# Reading the interface between a minibinder and VapC

The target was VapC, a bacterial endonuclease that cleaves the initiator tRNA, tRNA(fMet).

Target sequence: MSLMKDRYFIDTNIIIYMFDKDHPDKREIAVKIVKEALESNFGCISYQVIQEFCNVALKKFKIPMSAGDCRYFIQEFLIPMCSVFPGTELYFSALEISESTQYSFYDSLIIASSLSSGCTSILTENMQHNQIVRGVKIINPFL

Starting minibinder, 65 residues: MSEEKKKLIAKKKKEMDAEFNALAEFLDNYDKLEKEGISTEDDLAIQLDHLRAYIKALKEYKKAQ

This is the structural model for those sequences.
Amino acid sequence: MSLMKDRYFIDTNIIIYMFDKDHPDKREIAVKIVKEALESNFGCISYQVIQEFCNVALKKFKIPMSAGDCRYFIQEFLIPMCSVFPGTELYFSALEISESTQYSFYDSLIIASSLSSGCTSILTENMQHNQIVRGVKIINPFL
Amino acid sequence: MSEEKKKLIAKKKKEMDAEFNALAEFLDNYDKLEKEGISTEDDLAIQLDHLRAYIKALKEYKKAQ
């Protein structure tokens, strides 16, 4: 994937794939996505992504990440990409999107976060590839 | 932009790319060894060490800009 010219939102599952030994092809793509996001200012995440990553890394990895390593990854990899913070306006936007699209609240919160940060696309495996929601295109980078 | 600054930026970018390539080579080599049944080291700790080296080089590259 070449350098993108517009801002894009990175869903949690992409970041989890960076550490997924069972899917080396997806891991390779995920590591490159995060590399490009860190090297540019175009890749974005939210506090929801940070929270979801930590839950998976501490509890669900085959070899759990230590709290110290998780703090380091948050500080050095996740926070630099994080431009969306919790707030009532974000949650109300997510509720409106969920009502109109039938996505879950948490998926709708990802969409609301992408809009809040000025993204034109969302990189994710967990939503419908090529769907456009409120002008934001959902892209599965593994297809 | 001065020629000296252009050279520093290119040098730091090359160093950053080299650290990323080392990470990618580690991951590729780990996958090959695991498929062959050769005993593996603590791959998460080693992957995090490579990520630390990459982040350090990235910070130097951004500072040079």

Two binder helices covered the site. Helix 1 lay along a heavily charged stretch of VapC running from Lys21 to Glu39, with the nonpolar Val31 in its midst. Helix 2 crossed the target's aromatic Phe19, Tyr72 and Phe77 and met its acidic Asp69 and Glu76.

All structures and changes in binding described here were computed rather than measured. Each variant was built on the best design so far, called the parent sequence, and its substitutions were carried forward only if predicted binding improved.

## Helix 1 and the charged face of VapC

The first variant carried Met16→Lys, replacing a helix 1 methionine that rested against the target's Glu39. Computationally, it bound comparably to the parent sequence, and Met16 stayed. The lysine formed a salt bridge with Glu39 but also came close to the target's Lys35, so attraction and repulsion may have cancelled.

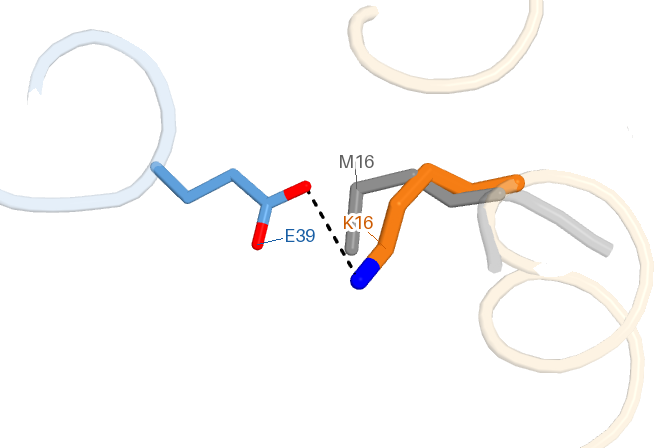
Met16→Lys beside VapC Glu39, with the old side chain in gray, the new one in orange and the target in blue. Only one of the repeated predictions is pictured each time, with dashes for its possible hydrogen bonds; the description keeps to bonds found in a majority of the models.

Farther along the helix, Tyr30→Asp replaced a ring that leaned on the target's loop residue Lys21. This was a predicted upgrade to binding, and the variant became the parent sequence. Asp30 made salt bridges with the target's Lys21 and Arg27. Nearby, the binder's Glu34 also paired with Lys21 and its Leu27 gained a backbone hydrogen bond to Arg27, although its Asp31 lost a salt bridge to that arginine. A carboxylate probably suited this basic patch better than an aromatic ring did.

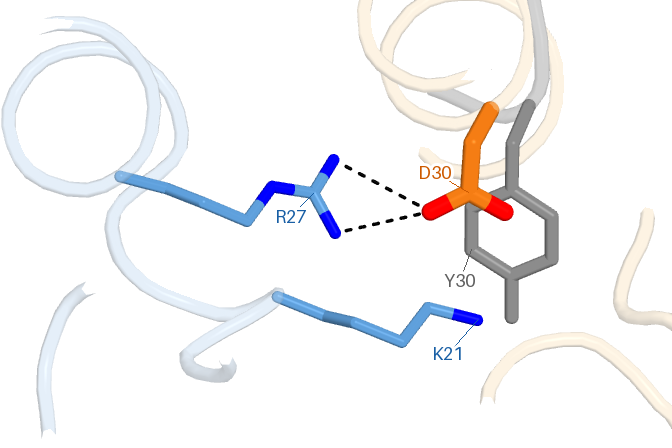
Tyr30→Asp with the target's Lys21 and Arg27.

The binder was next changed by Ala24→Ile, at a helix 1 position with no steady target contact. What followed was an enhancement of predicted binding, and Ile24 joined Asp30 in the parent sequence. The isoleucine reached the target's Glu28, while the binder's Leu23 settled against the target's Val31. Even a charged residue offers methylene groups to pack against, and the larger side chain likely filled space that alanine had left open.

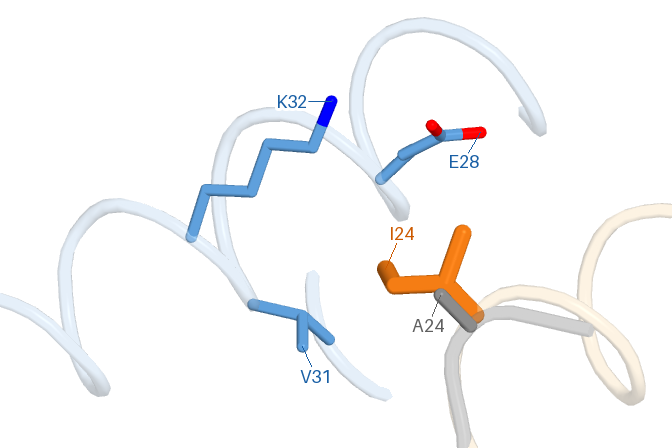
Ala24→Ile with the target's Glu28, Val31 and Lys32.

Met16→Ala and Asp30→Tyr came together, altering the residue that touched the target's Glu39 and the one that bridged its Lys21 and Arg27. The binder's modelled grip was loosened, and neither substitution was kept. Ala16 made no steady contact, Tyr30 merely rested on Lys21, and the binder's Glu34 lost its salt bridge too. The earlier result at position 30 made the missing charge a likely contributor, but the alanine's share could not be separated out.

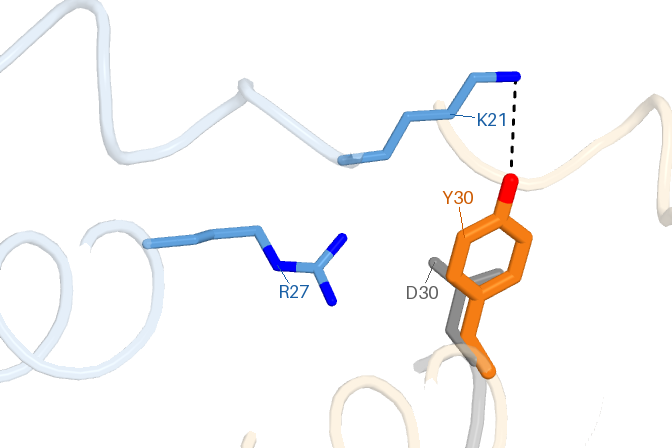
Asp30→Tyr with the target's Lys21 and Arg27.

Met16→Arg put another positive side chain where methionine lay against the target's Glu39. In the calculations, this binder bound about as well as the parent sequence, which was retained. Arginine preserved the packing and added a salt bridge to Glu39, while a hydrogen bond between the binder's Lys62 and the target's Asn41 disappeared. Charged groups must shed some water to pair up, which may explain why the new bridge brought so little.

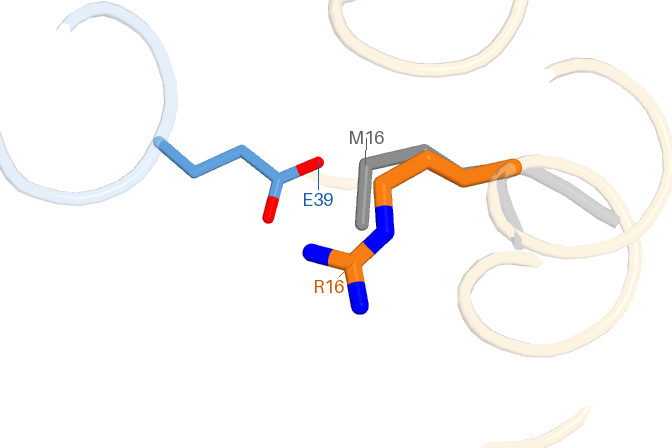
Met16→Arg beside the target's Glu39.

## The aromatic patch and the surface around VapC Glu28

On helix 2, Leu51→Phe was combined with Ile55→Thr. Leu51 had contacted the target's Phe19 and Phe77, and Ile55 its Glu76 and Phe77. The pair amounted to a neutral change in predicted binding and was not carried forward. Phe51 extended its reach to the target's Met18, Tyr72 and Phe73, while Thr55 kept the old neighbors and hydrogen-bonded to Tyr72. Some packing was lost elsewhere, and one substitution may also have offset the other.

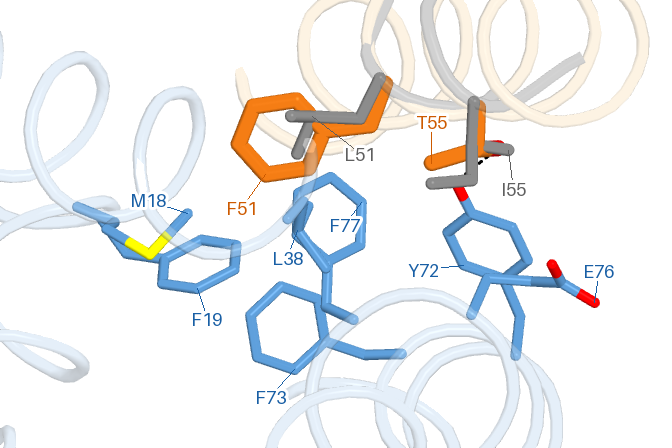
Leu51→Phe and Ile55→Thr among target residues including Phe19, Tyr72, Phe73, Glu76 and Phe77.

Back on helix 1, Ile24→Asn placed a polar amide where isoleucine packed against the target's Glu28. The computed consequence was impaired binding, so Ile24 remained. Asn24 only grazed the target's Val31, and the binder's Phe20, Leu23 and Leu27 each lost some packing. Since both alanine and asparagine fared worse than isoleucine, this position appeared to need bulk and nonpolar character together.

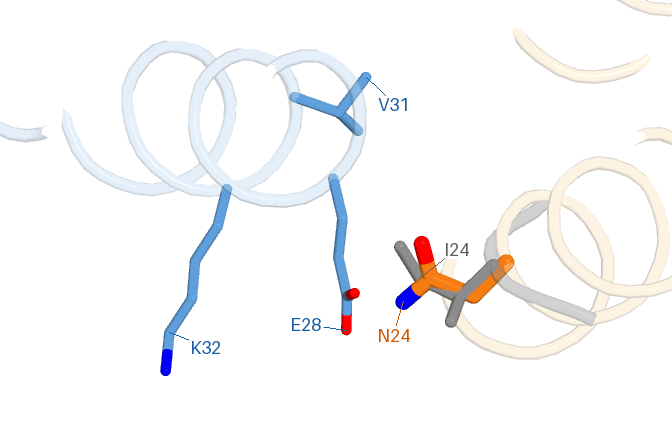
Ile24→Asn with the target's Glu28, Val31 and Lys32.

Asp28→Glu lengthened an acidic binder residue that sat near another acid, the target's identically numbered Glu28. The predicted hold on VapC stayed as it was, as did the parent sequence. The longer side chain now touched the target's glutamate, but the like charges remained close, so any repulsion presumably persisted.

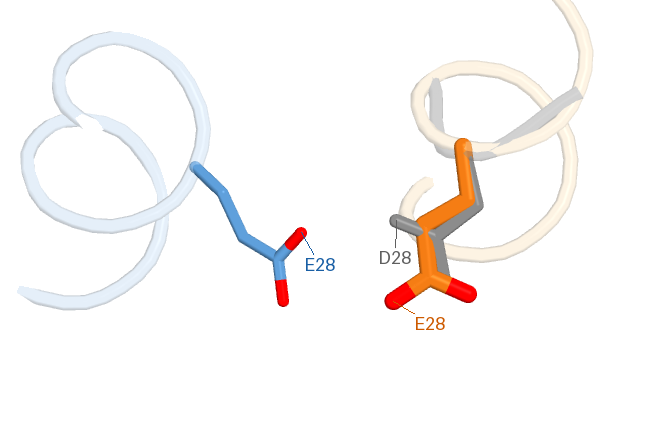
The binder's Asp28→Glu beside the target's Glu28.

Leu51→Lys and Ile55→Val changed the helix 2 residues that between them covered the target's Phe19, Glu76 and Phe77. Computationally, this variant bound far less favorably than the parent sequence, and it was set aside. Lys51 still lay against Phe19 and Phe77 and found a hydrogen bond to the backbone of the target's Met18, while Val55 kept isoleucine's partners. Burying a charge among aromatic rings was the likeliest cost, since a hydrogen bond seldom repays the lost hydration, though the smaller valine could have contributed.

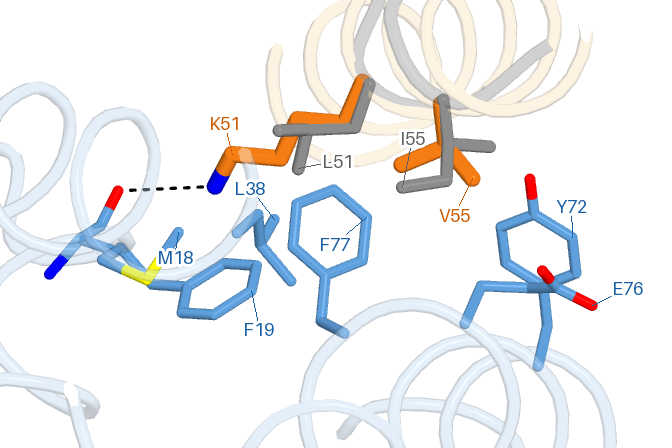
Leu51→Lys and Ile55→Val among target residues including Met18, Phe19, Glu76 and Phe77.

## Around VapC Glu39 and Val31

Met16→Lys appeared again, now with Glu25→Asp. In the parent sequence, Met16 touched the target's Glu39, and Glu25, also on helix 1, had no steady partner. The combination was neutral for predicted binding and was not adopted. Lys16 once more paired with Glu39 while approaching the target's Lys35, and Asp25 stayed out of contact. As before, a positive charge at position 16 seemed to offer no net advantage.

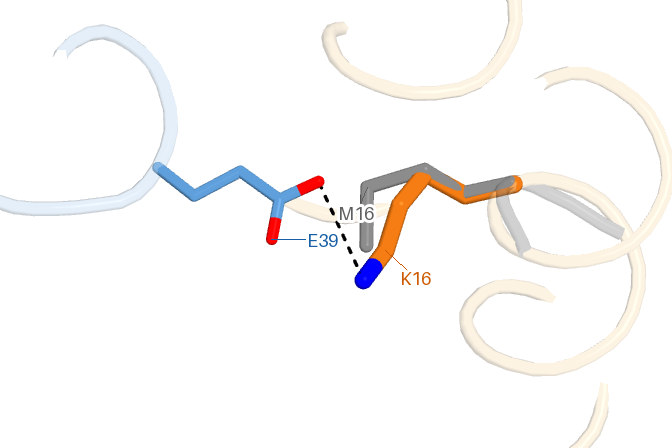
Met16→Lys beside the target's Glu39.

The next variant joined Leu23→Tyr on helix 1 with Glu41→Leu on helix 2. Leu23 had rested on the target's Val31, whereas Glu41 only brushed its loop residue Ile63. What followed in the model was weaker binding, and both substitutions were dropped. Tyr23 still met Val31 and Leu41 still skimmed Ile63, although the binder's Tyr54 lost contact with the target's Lys35. These small differences did not explain the result.

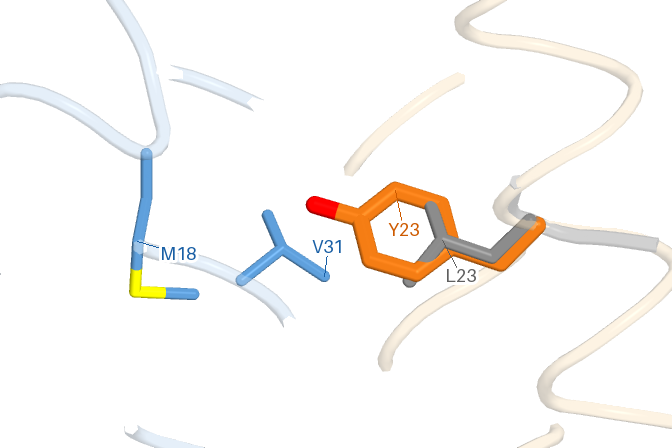
Leu23→Tyr with the target's Met18 and Val31.

## The middle of helix 2

Arg52→Met removed the charge from a residue that formed a salt bridge with the target's Asp69 and lay against its Tyr72. The binder's computed grip was unchanged, and Arg52 stayed in the parent sequence. Methionine gave up the bridge but still touched Tyr72, which the binder's Ile55 now reached as well. Either the bridge was worth little or the added packing made up for it.

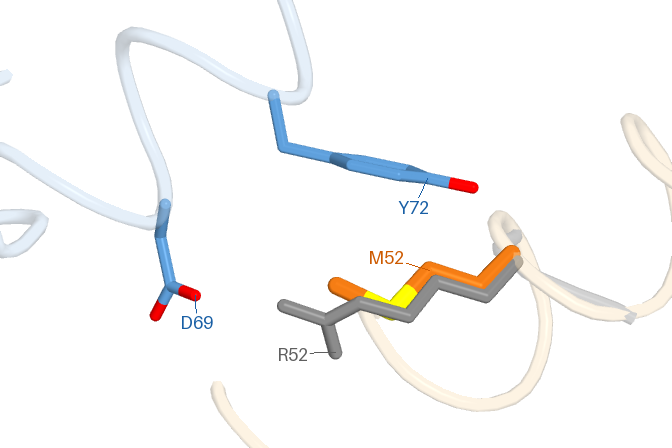
Arg52→Met with the target's Asp69 and Tyr72.

Asp43→Leu arrived with Leu51→Met. In the parent sequence, Asp43 packed against the target's Lys21 and formed a salt bridge with it, while Leu51 sat on the target's Phe19 and Phe77. The variant was predicted to bind more favorably and became the parent sequence, with both substitutions kept. Leu43 hardly reached Lys21, whereas Met51 held on to both rings and added the target's Phe73. The binder's Thr40 and Glu41 also closed on the target's Ile63. Flexible, nonpolar methionine may have fitted the aromatic patch well, but neither substitution was tested alone, so the gain belonged to the pair.

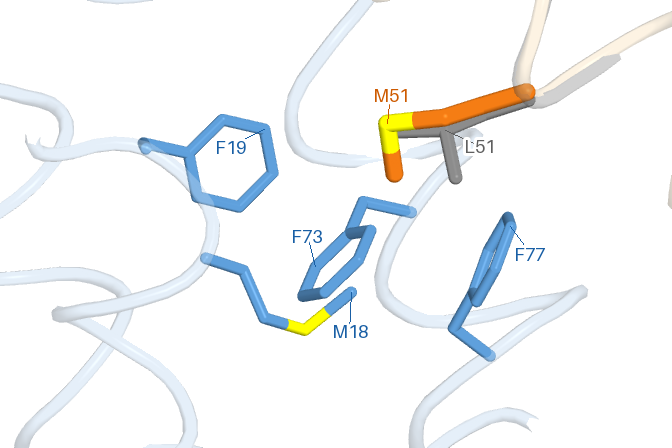
Leu51→Met with the target's Met18, Phe19, Phe73 and Phe77.

## Contacts surrounding the aromatic patch

Phe20→Tyr added a hydroxyl to the helix 1 ring that spanned the target's Val31, Lys32 and Lys35. It counted as a neutral substitution for modelled binding, and Phe20 was retained. Tyr20 kept only the contact with Lys35, and the contacts gave no clear reason why that narrower footprint cost so little.

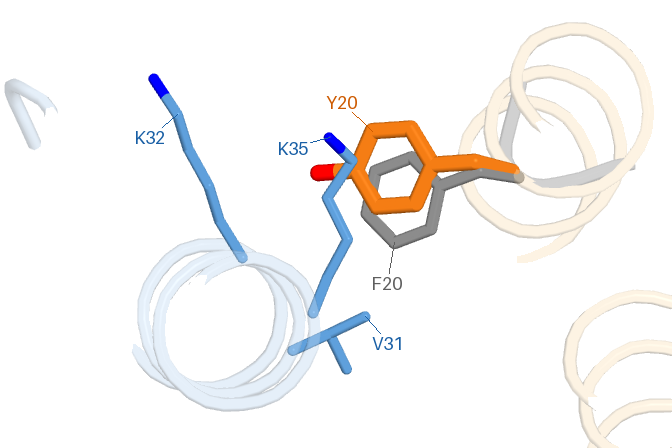
Phe20→Tyr with the target's Val31, Lys32 and Lys35.

Toward the end of helix 2, Leu58→Phe enlarged a residue that by then made only glancing contact with the target's Leu38 and Glu39. No net effect on predicted binding followed, so Leu58 stayed. The ring packed more fully against both residues, but the binder's Lys62 lost its hydrogen bond to the backbone of Leu38, possibly an even trade.

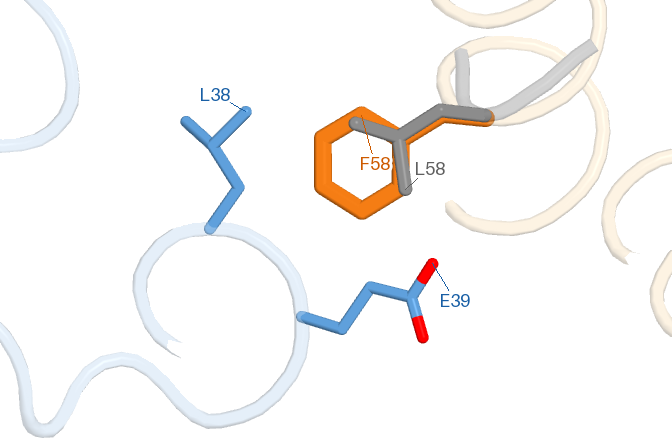
Leu58→Phe with the target's Leu38 and Glu39.

Thr40→Pro and Ile55→Met altered two parts of helix 2, where Thr40 met the target's Ile63 and Ile55 met its Glu76 and Phe77. The expected grip on VapC held steady, and the parent sequence was kept. Both new residues had the same partners as their predecessors. Proline is often tolerated at the start of a helix, and methionine probably offered much the same nonpolar surface as isoleucine.

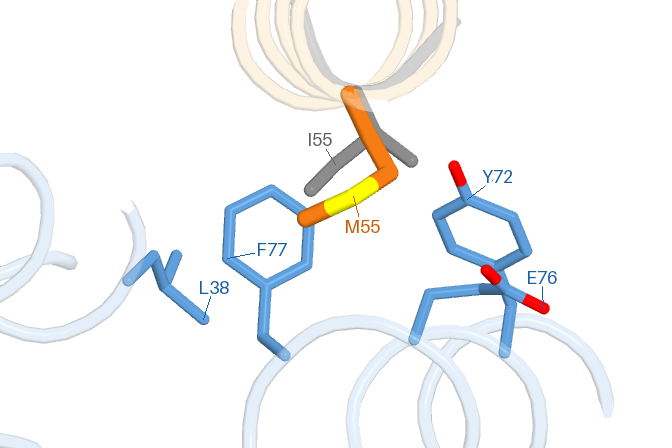
Ile55→Met with the target's Leu38, Tyr72, Glu76 and Phe77.

Gln47→Tyr replaced a helix 2 residue that hydrogen-bonded to the backbone of the target's Met18. Computationally, the variant bound on a par with the parent sequence and did not replace it. Tyr47 preserved that bond and also leaned on the target's Phe19, suggesting that quite different side chains could serve the same purpose here.

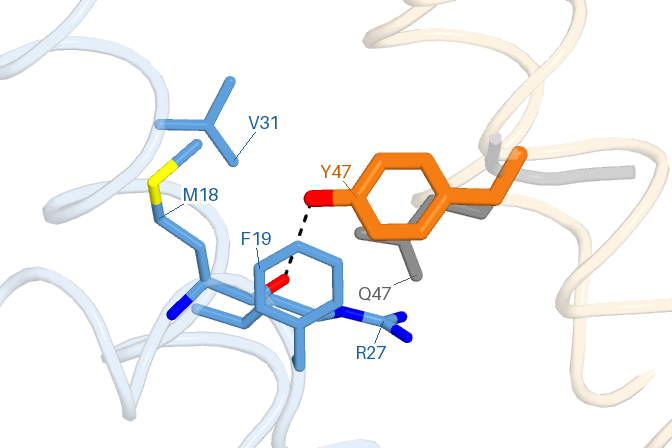
Gln47→Tyr with the target's Met18, Phe19, Arg27 and Val31.

## The interface as a whole

The best design carried Ala24→Ile, Tyr30→Asp, Asp43→Leu and Leu51→Met. Its predicted binding was far better than that of the starting design, and its interface was modelled with confidence.

Final sequence: MSEEKKKLIAKKKKEMDAEFNALIEFLDNDDKLEKEGISTEDLLAIQLDHMRAYIKALKEYKKAQ

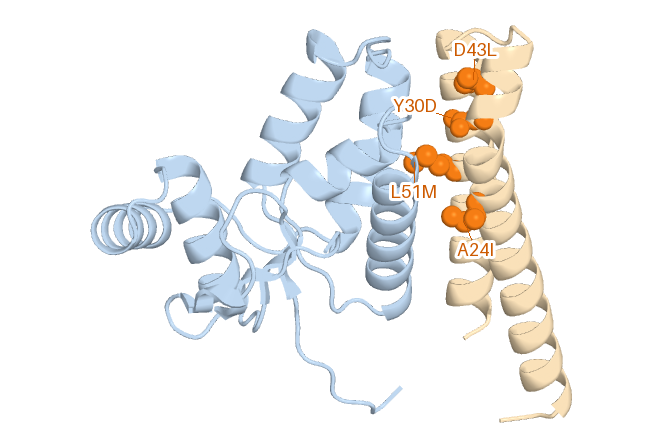
The final complex, with VapC in pale blue, the binder in pale orange and the side chains that differ from the start as orange spheres.

On binder helix 1, the predictions favored a bulky nonpolar residue at position 24, against the target's Glu28, and an acid at position 30, facing the basic patch. In the final model, the binder's Asp30 paired with the target's Arg27, and its Glu34 with the target's Lys21. On helix 2, they favored a nonpolar residue at position 51 among the target's Phe19, Phe73 and Phe77, with the best result coming from methionine accompanied by leucine at position 43.

The supporting binder positions were more forgiving. Either aromatic tried at 20, either hydrogen-bond donor at 47 and either hydrophobic residue at 58 served about equally, and adding a salt bridge at 16 or removing one at 52 made little difference. The predictions argued against a small or polar residue at 24, tyrosine at 30, and Tyr23 combined with Leu41. They weighed most heavily against Lys51 combined with Val55, most plausibly a warning to keep charge out of VapC's aromatic patch.